# Substitutions in a nanobody against archaeal ribosomal protein eL18

The target is the archaeal large ribosomal subunit protein eL18: MVAVLVTRRSRQEARKMRQRRPTNPELLEAIGYLMKAGRQYQTPLWITIASFLGKSHRTRIVLNLGQVSRHVKEGEVVAVPGKVLGSGLPKEKLTIAAFKFSPRALVKVEKAGGRCIPFSRLVEENPRGTNVRLLR

The starting nanobody, numbered sequentially along its chain, is: DVQLVESGGGLVQAGGSLRLSCAASGFTVGDEIMYWGRQAPGKGREWVSGIGFDPGLTAYASSVKGRFTISRDNAKNTLYLQMNNLKPEDTALYYCARGDLDDGRVNLYWGQGTQVTVSS

Structure prediction before any mutation:
């Protein structure tokens, strides 16, 4: 009789959750923050990052430090709309914003005099996205 | 070549509704981040609404939230803006735009625009 007691609301909620692309609460929070920031600061970059984060798991961005270092230009802050892993060497004094960093990536970037920051800090420091390069 | 053609503008009385269309060619609308903007006489262009890769990711300027709805139809490669409860301050040239990610930067490519005039 347990299946008979499943309410219509519970089934509807399950359907809605299954249809949502991101199910991770931290990811949903980051996406919401960036969409609000894009609206607030009239900055398409924040909406773009949120949109990449909202893609299906199969298409999520994962970059290693070596990949980031090869594509960064001098004086830029790098935004990765996904996870940064610790393979390869970062350039010195590199600031990287991402959704997630592996512990190895955190250590290597800090040892090179750089910073690993969340998107909230990136927006706080660069509301209009000046000098931010998005890598994918 | 990339082309954006807006249509559906016109003269409407306050409280009325219009649906704007943006027919795209040279790219797939569902693969891009798309926007609506507008420019009122004597003012700069302002951002109105945006829609991400996932059609559930939408955002609106506070002045239009609850009245305007952005959507797209990927089969027709067309972006829409449903505008309800129109006010005289909504009078503007309305543009759609494609967000282009080039060399790590987002640039907006705008269409030619469609005029919306709301009479009091």
């Amino acid at each position: 009789m347990v299946a008979v007691l499943v309410t219509r609301r519970s089934r509807q909620e399950a359907r809605k959750m299954r249809q949502r692309r991101p199910t991770n609460p931290e990811l949903l929070e980051a996406i919401g923050y960036l969409m609000k920031a894009g609206r607030q600061y009239q900055t398409p970059l924040w909406i773009t990052i949120a949109s990449f984060l909202g893609k299906s798991h199969r298409t999520r961005i994962v970059l290693n430090l070596g990949q980031v270092s090869r594509h960064v230009k001098e004086g830029e802050v790098v935004a990765v709309p996904g996870k940064v892993l610790g393979s390869g060497l970062p350039k010195e004094k590199l600031t990287i914003a991402a959704f997630k960093f592996s512990p190895r990536a955190l250590v290597k970037v800090e040892k090179a005099g750089g910073r690993c920051i969340p998107f909230s800090r990136l927006v706080e420091e660069n509301p209009r996205g000046t000098n931010v390069r998005l890598l994918r | 070549d990339v082309q954006l053609v807006e249509s559906g503008g016109g003269l409407v009385q306050a409280g009325g509704s219009l649906r704007l269309s943006c027919a795209a060619s040279g790219f797939t609308v569902g693969d891009e981040i798309m926007y609506w903007g507008r420019q009122a006489p004597g003012k700069g262009r302002e951002w109105v609404s945006g829609i991400g890769f996932d059609p559930g990711l939408t955002a609106y300027a506070s002045s239009v939230k609850g009245r305007f709805t952005i959507s797209r139809d990927n089969a027709k490669n067309t972006l829409y803006l449903q505008m309800n409860n129109l006010k005289p301050e909504d009078t503007a040239l309305y543009y759609c735009a494609r967000g282009d990610l080039d060399d790590g930067r987002v640039n907006l490519y705008w269409g030619q625009g469609t005029q919306v005039t709301v009479s009091s």

All structures and outcomes here are computed predictions, not measurements, and real binding may differ.

## Ile33Met/Phe53Trp/Leu101Trp/Arg105Ser

In the starting binder, Ile33 in CDR1 rests on target Thr48 and Ser51, and Phe53 in CDR2 on target Ser51, Phe52 and Lys55. In CDR3, Leu101 meets target Phe52, Leu134 and Arg136, while Arg105 forms a salt bridge with target Glu76.

With these substitutions, predicted binding drops sharply, and no reliable complex emerges. The tryptophans may crowd the interface, and serine cannot keep the salt bridge, but the effects cannot be separated.

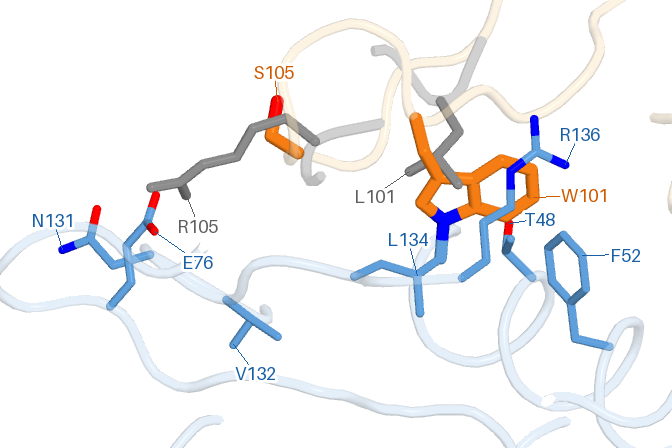
Leu101Trp and Arg105Ser, with old side chains in gray, new ones in orange, and target residues including Phe52, Glu76 and Leu134 in blue. The close-ups each come from a single predicted structure, whose polar contacts are dashed; the text goes by what most predictions agree on, which may be fewer bonds.

## Ile33His/Tyr35Phe/Leu101Gln/Gly104Ile

Binder Ile33 and Leu101 now turn polar. Also replaced are Tyr35 in CDR1, which lies against target Pro44, and Gly104 in CDR3, whose backbone hydrogen-bonds to that of target Leu134.

This variant is predicted to perform far worse than the starting design. Its placement on the target is uncertain, though lost hydrophobic packing and bulk at position 104 are plausible causes.

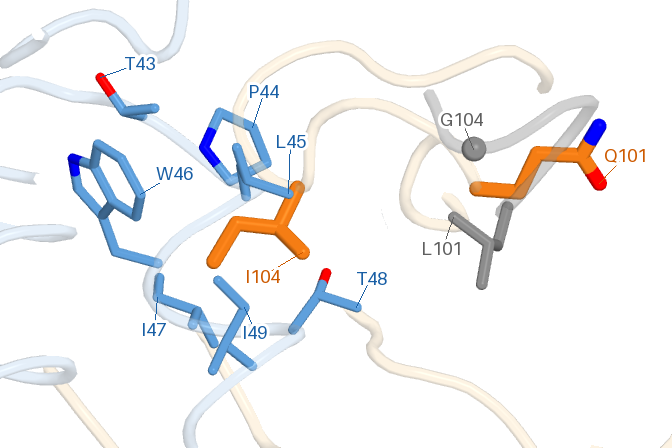
Leu101Gln and Gly104Ile, overlaid on the earlier design's pose, with target residues Thr43 through Ile49.

## Arg105Val

Only binder Arg105, the partner of target Glu76, changes here. The variant is expected to bind far more weakly than the starting design.

No dependable binding geometry is found. Valine is short and nonpolar, so the loss of a polar link to Glu76 is a likely reason.

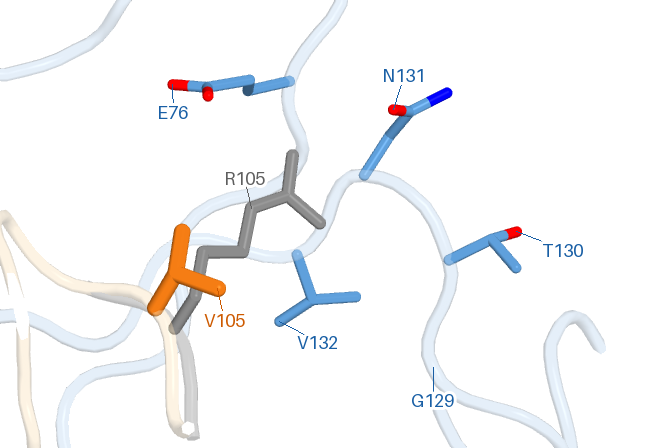
Arg105Val near target Glu76, Asn131 and Val132.

## Leu57Ile

Binder Leu57, in CDR2, touches Ile31, Met35 and Ser51 on the target's helices. With isoleucine there, predicted binding stays about level, and the starting design is kept.

The new side chain reaches only Met35, suggesting that a similar hydrophobic residue can give up the other contacts at little cost.

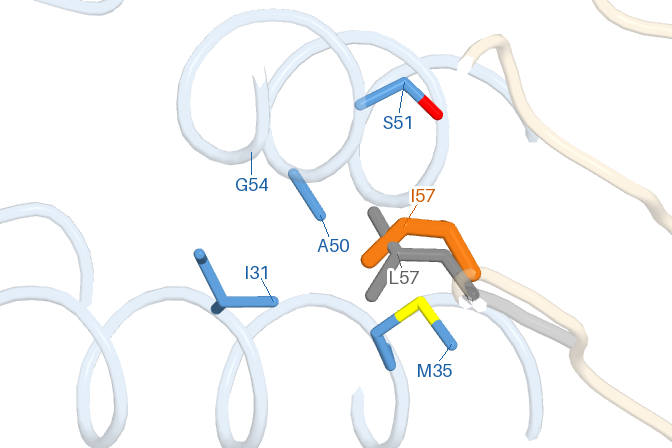
Leu57Ile beside target Ile31, Met35 and Ser51.

## Ile33Tyr/Tyr35Trp/Phe53Leu/Gly104Asp

This variant enlarges binder Ile33 and Tyr35, which face the target helix carrying Pro44 and Thr48. It also removes the binder's Phe53 ring from target Phe52 and puts a charge at binder Gly104, next to target Leu134.

It performs far worse than the starting design in the prediction, with no trustworthy pose. Crowding against the helix is one possible explanation.

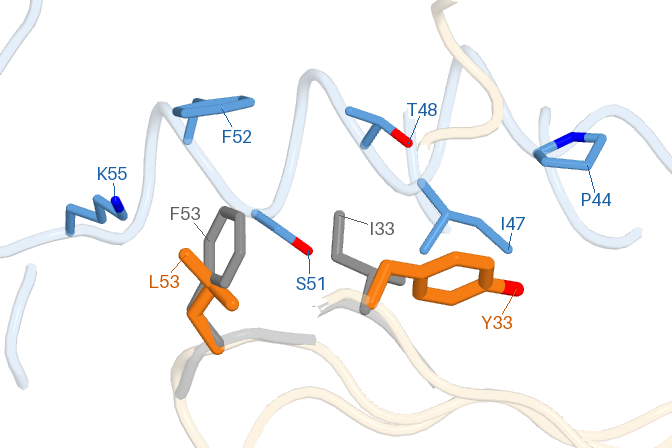
Ile33Tyr and Phe53Leu, overlaid on the earlier design's pose, near target Thr48, Ser51 and Phe52.

## Tyr35Phe

Binder Tyr35, which sits against target Pro44, loses its hydroxyl. The variant is expected to bind more strongly than the starting design and becomes the best design so far.

Phenylalanine keeps the proline contact. The ring probably does the useful work, whereas a hydroxyl may be costly to bury beside this nonpolar patch.

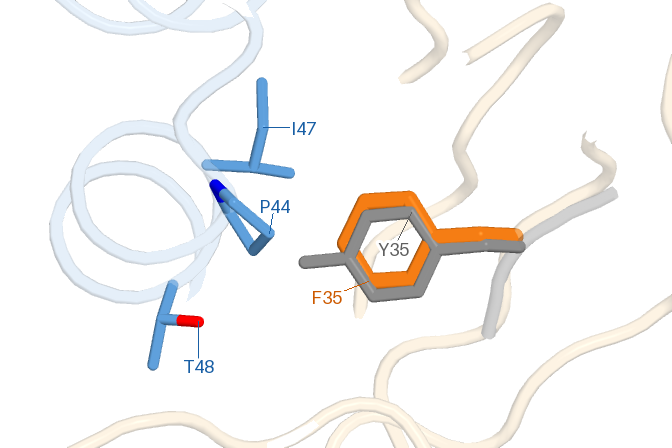
Tyr35Phe with target Pro44, Ile47 and Thr48.

## Ile33Val

With Phe35 in place, binder Ile33, which contacts target Thr48 and Ser51, is shortened by one carbon. Predicted binding rises, and Val33 is carried forward too.

Valine settles against target Ile47 and Thr48. The smaller side chain may fit this helix more comfortably while remaining hydrophobic.

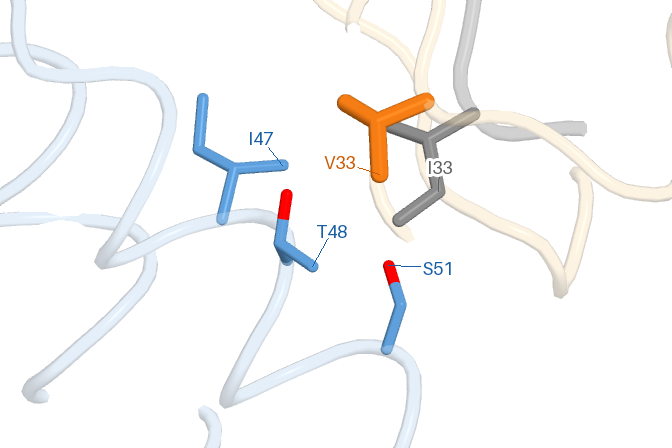
Ile33Val against target Ile47, Thr48 and Ser51.

## Val33Asp/Phe53Tyr/Leu57Asp/Ala59Val

Aspartates replace binder Val33, on target Ile47 and Thr48, and binder Leu57, now on target Met35, Ala50 and Ser51. In CDR2, Phe53 gains a hydroxyl near target Phe52, and Ala59, which only grazes target Met35 and Arg39, grows larger.

The variant is predicted to fare far worse than the best design so far and cannot be placed reliably. Burying charges on largely nonpolar surfaces is a likely penalty.

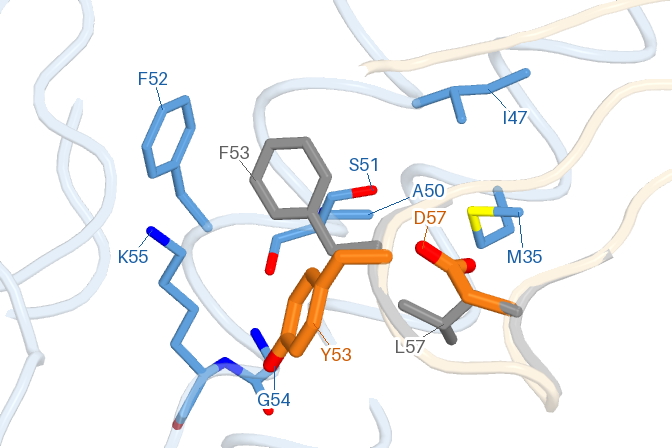
Leu57Asp and Phe53Tyr, overlaid on the earlier design's pose, near target Met35, Ser51 and Phe52.

## Arg105Tyr

Binder Arg105, still paired with target Glu76, becomes aromatic. This variant is predicted to bind more weakly than the best design so far.

Tyrosine hydrogen-bonds to Glu76 and lies along target Asn131, Val132 and Arg133. These contacts may partly repay the lost salt bridge, which would explain why the setback is milder than with valine.

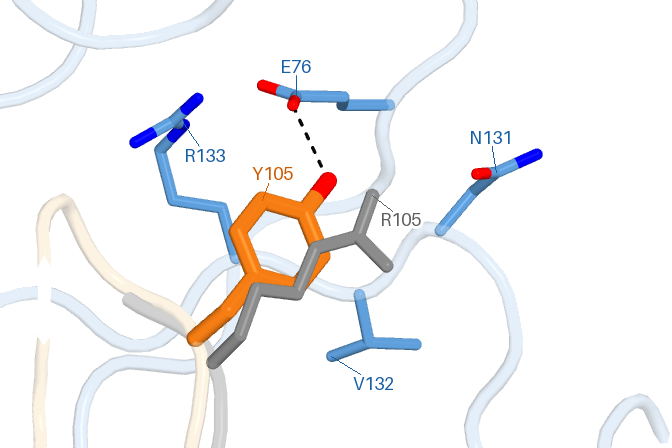
Arg105Tyr with target Glu76, Asn131, Val132 and Arg133.

## Gly56Ser

Binder Gly56, in CDR2, has no lasting contact with the target. With serine there, computed binding is essentially unchanged, so glycine stays.

Serine finds no partner either. A salt bridge between binder Asp103 and target Lys73 disappears, hinting that it contributes little.

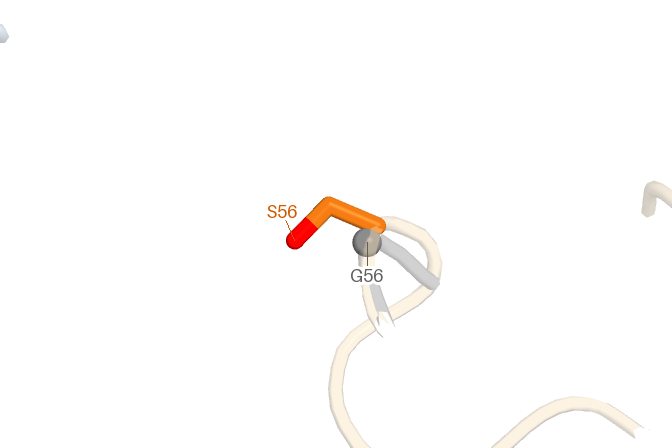
Gly56Ser, with no target residue close enough to draw.

## Val33Tyr

A large ring replaces binder Val33 where it meets target Ile47 and Thr48. The modelled variant performs far worse than the best design so far.

No convincing complex forms. Together with the gain from trimming isoleucine to valine, this suggests that position 33 has little room.

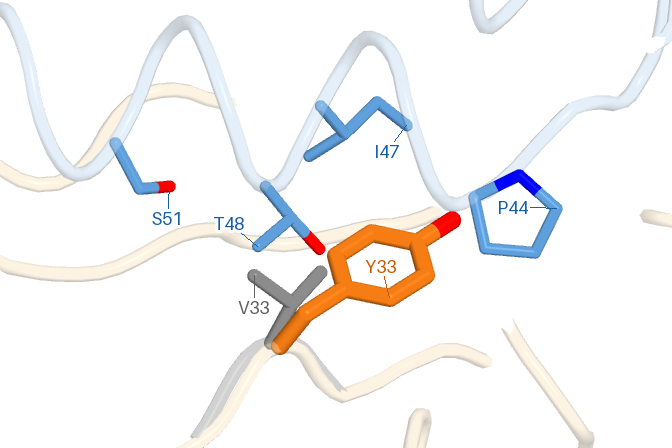
Val33Tyr, overlaid on the earlier design's pose, near target Pro44, Ile47, Thr48 and Ser51.

## Val106Gln

Binder Val106, in CDR3, nestles against target Pro44, Leu45 and Thr48. The glutamine variant is expected to show weaker binding than the best design so far.

Glutamine keeps Leu45 and hydrogen-bonds to Thr48 but leaves Pro44. Elsewhere, binder Arg105 gains contacts with target Asn131 and Arg133, while binder Val33 loses target Ile47. The new interactions apparently do not compensate for the lost hydrophobic fit.

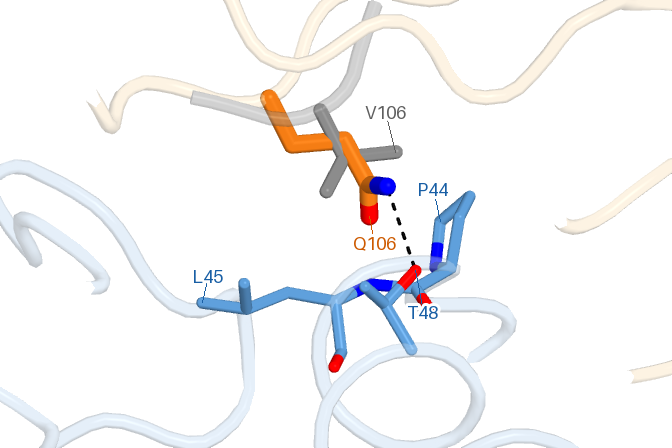
Val106Gln beside target Pro44, Leu45 and Thr48.

## Gly52Asp/Asp103Glu/Gly104Ala/Arg105Lys

Binder Gly52, in CDR2, just brushes target Ser51. In CDR3, Asp103 forms salt bridges with target Lys73 and Arg133, plus a backbone hydrogen bond to the latter. Its neighbors Gly104 and Arg105 engage target Leu134 and Glu76, respectively.

Predicted binding falls steeply, and the pose is unresolved. Even conservative substitutions might disturb CDR3's fit along the target strand, although the new charge at position 52 could also be responsible.

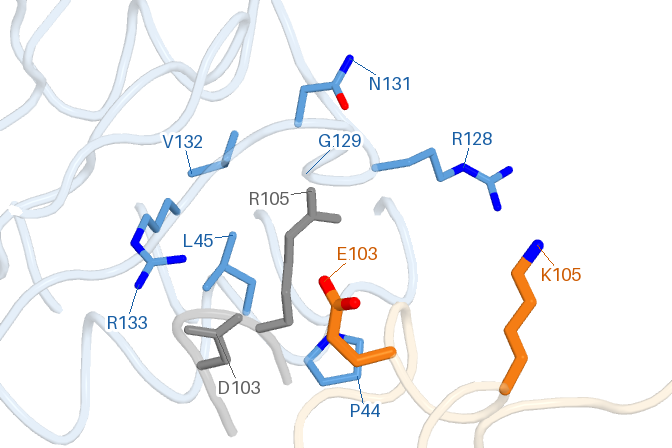
Asp103Glu and Arg105Lys, overlaid on the earlier design's pose, near target Asn131, Val132 and Arg133.

## Phe53Tyr

Binder Phe53 lies against target Ser51, Phe52 and Lys55, with a backbone hydrogen bond to Ser51. The tyrosine variant is predicted to perform far worse than the best design so far.

The ring keeps its neighbors, but the hydrogen bond is gone. Binder Val33 also loses target Ile47, and binder Lys65 comes near the similarly charged target Arg39. The hydroxyl may be nudging the whole binder into a poorer position.

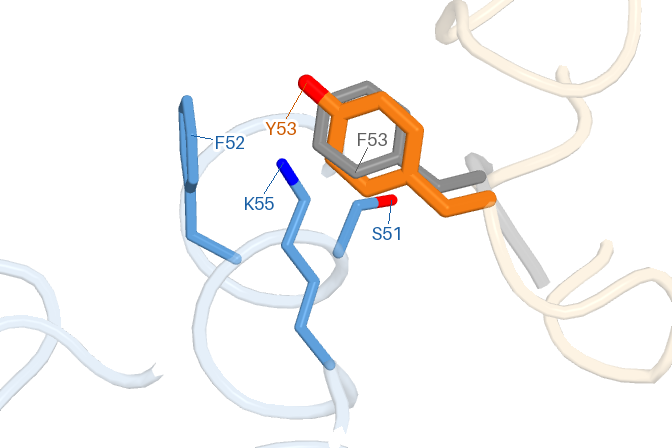
Phe53Tyr with target Ser51, Phe52 and Lys55.

## Phe35Tyr/Gly99Glu/Leu101Ile/Arg105Tyr

Binder Phe35 currently touches target Pro44 and Ile47, while Gly99 in CDR3 has no stable partner. Binder Leu101 meets target Phe52, Leu134 and Arg136, and binder Arg105 pairs with target Glu76. The variant is expected to bind far more weakly than the best design so far.

Binder Tyr35 hydrogen-bonds to the backbone of target Pro44, and binder Glu99 to target Thr48. However, the binder's Ile101 only skims Leu134, its Tyr105 lies on target Asn131 through Arg133 without bonding to Glu76, and its Val33 loses the helix. Binder Asp103 also parts from target Lys73. The added polar groups may displace useful packing.

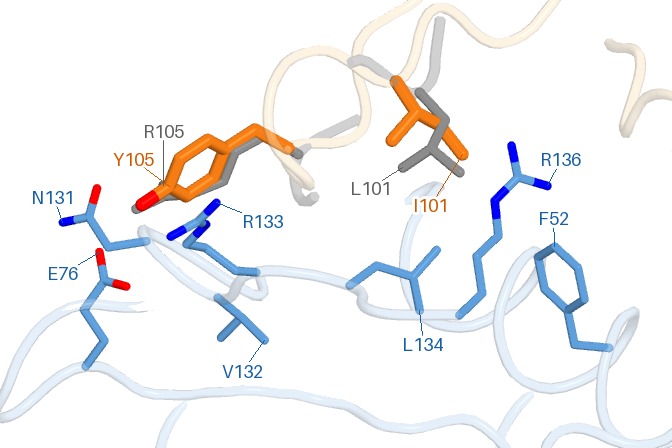
Arg105Tyr and Leu101Ile near target Phe52, Glu76, Arg133 and Leu134.

## Glu32Tyr/Asp54Ala/Leu101Ile/Arg105Tyr

The same substitutions at binder Leu101 and Arg105 now accompany changes to Glu32 in CDR1 and Asp54 in CDR2, neither of which holds a steady target contact in the best design so far. Predicted binding rises, and all four are kept.

Binder Ile101 retains target Phe52, Leu134 and Arg136. Binder Tyr105 hydrogen-bonds to target Glu76 and rests on Asn131, Val132 and Arg133, while binder Asp103 loses target Lys73. Tyr32 and Ala54 remain without partners, and Arg105Tyr alone is unfavorable, so the contacts do not explain the gain. The credit belongs to the combination.

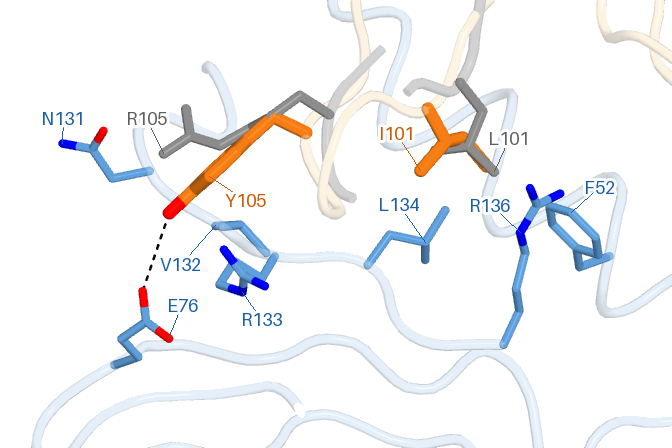
Arg105Tyr and Leu101Ile with target Phe52, Glu76, Asn131 through Leu134, and Arg136.

## The best design: Glu32Tyr/Ile33Val/Tyr35Phe/Asp54Ala/Leu101Ile/Arg105Tyr

This design has a confidently modelled interface and is predicted to bind far better than the start.

Its sequence is: DVQLVESGGGLVQAGGSLRLSCAASGFTVGDYVMFWGRQAPGKGREWVSGIGFAPGLTAYASSVKGRFTISRDNAKNTLYLQMNNLKPEDTALYYCARGDIDDGYVNLYWGQGTQVTVSS

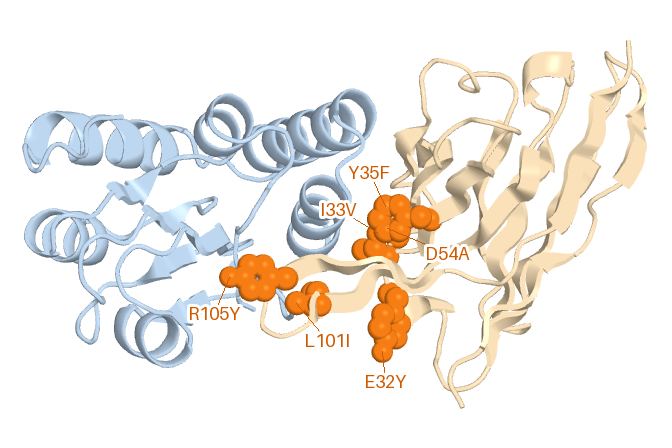
The whole final complex, with the target in pale blue, the binder in pale orange, and side chains that differ from the start as orange spheres.

## What eL18 wants from a binder

Along the target helix from Pro44 to Phe52, the predictions favor closely fitting nonpolar side chains: valine at binder positions 33 and 106, and phenylalanine over tyrosine at 35 and 53. Binder position 57 accepts leucine or isoleucine against target Met35. Binder Leu108 adds packing on target Pro44, as does framework Trp47 on target Arg39 and Gln42, though neither is varied here.

At the target strand, the favored designs keep binder Asp103 paired with target Arg133, binder Gly104 bonded to the backbone of target Leu134, and an aliphatic residue at 101. Position 105 appears to need a long side chain that bonds to target Glu76: arginine, or tyrosine together with Glu32Tyr/Asp54Ala/Leu101Ile.

The predictions argue against a bulky ring at 33, a hydroxyl on the ring at 53, a short nonpolar residue at 105, and new hydrogen bonds that come at the expense of hydrophobic packing on the helix.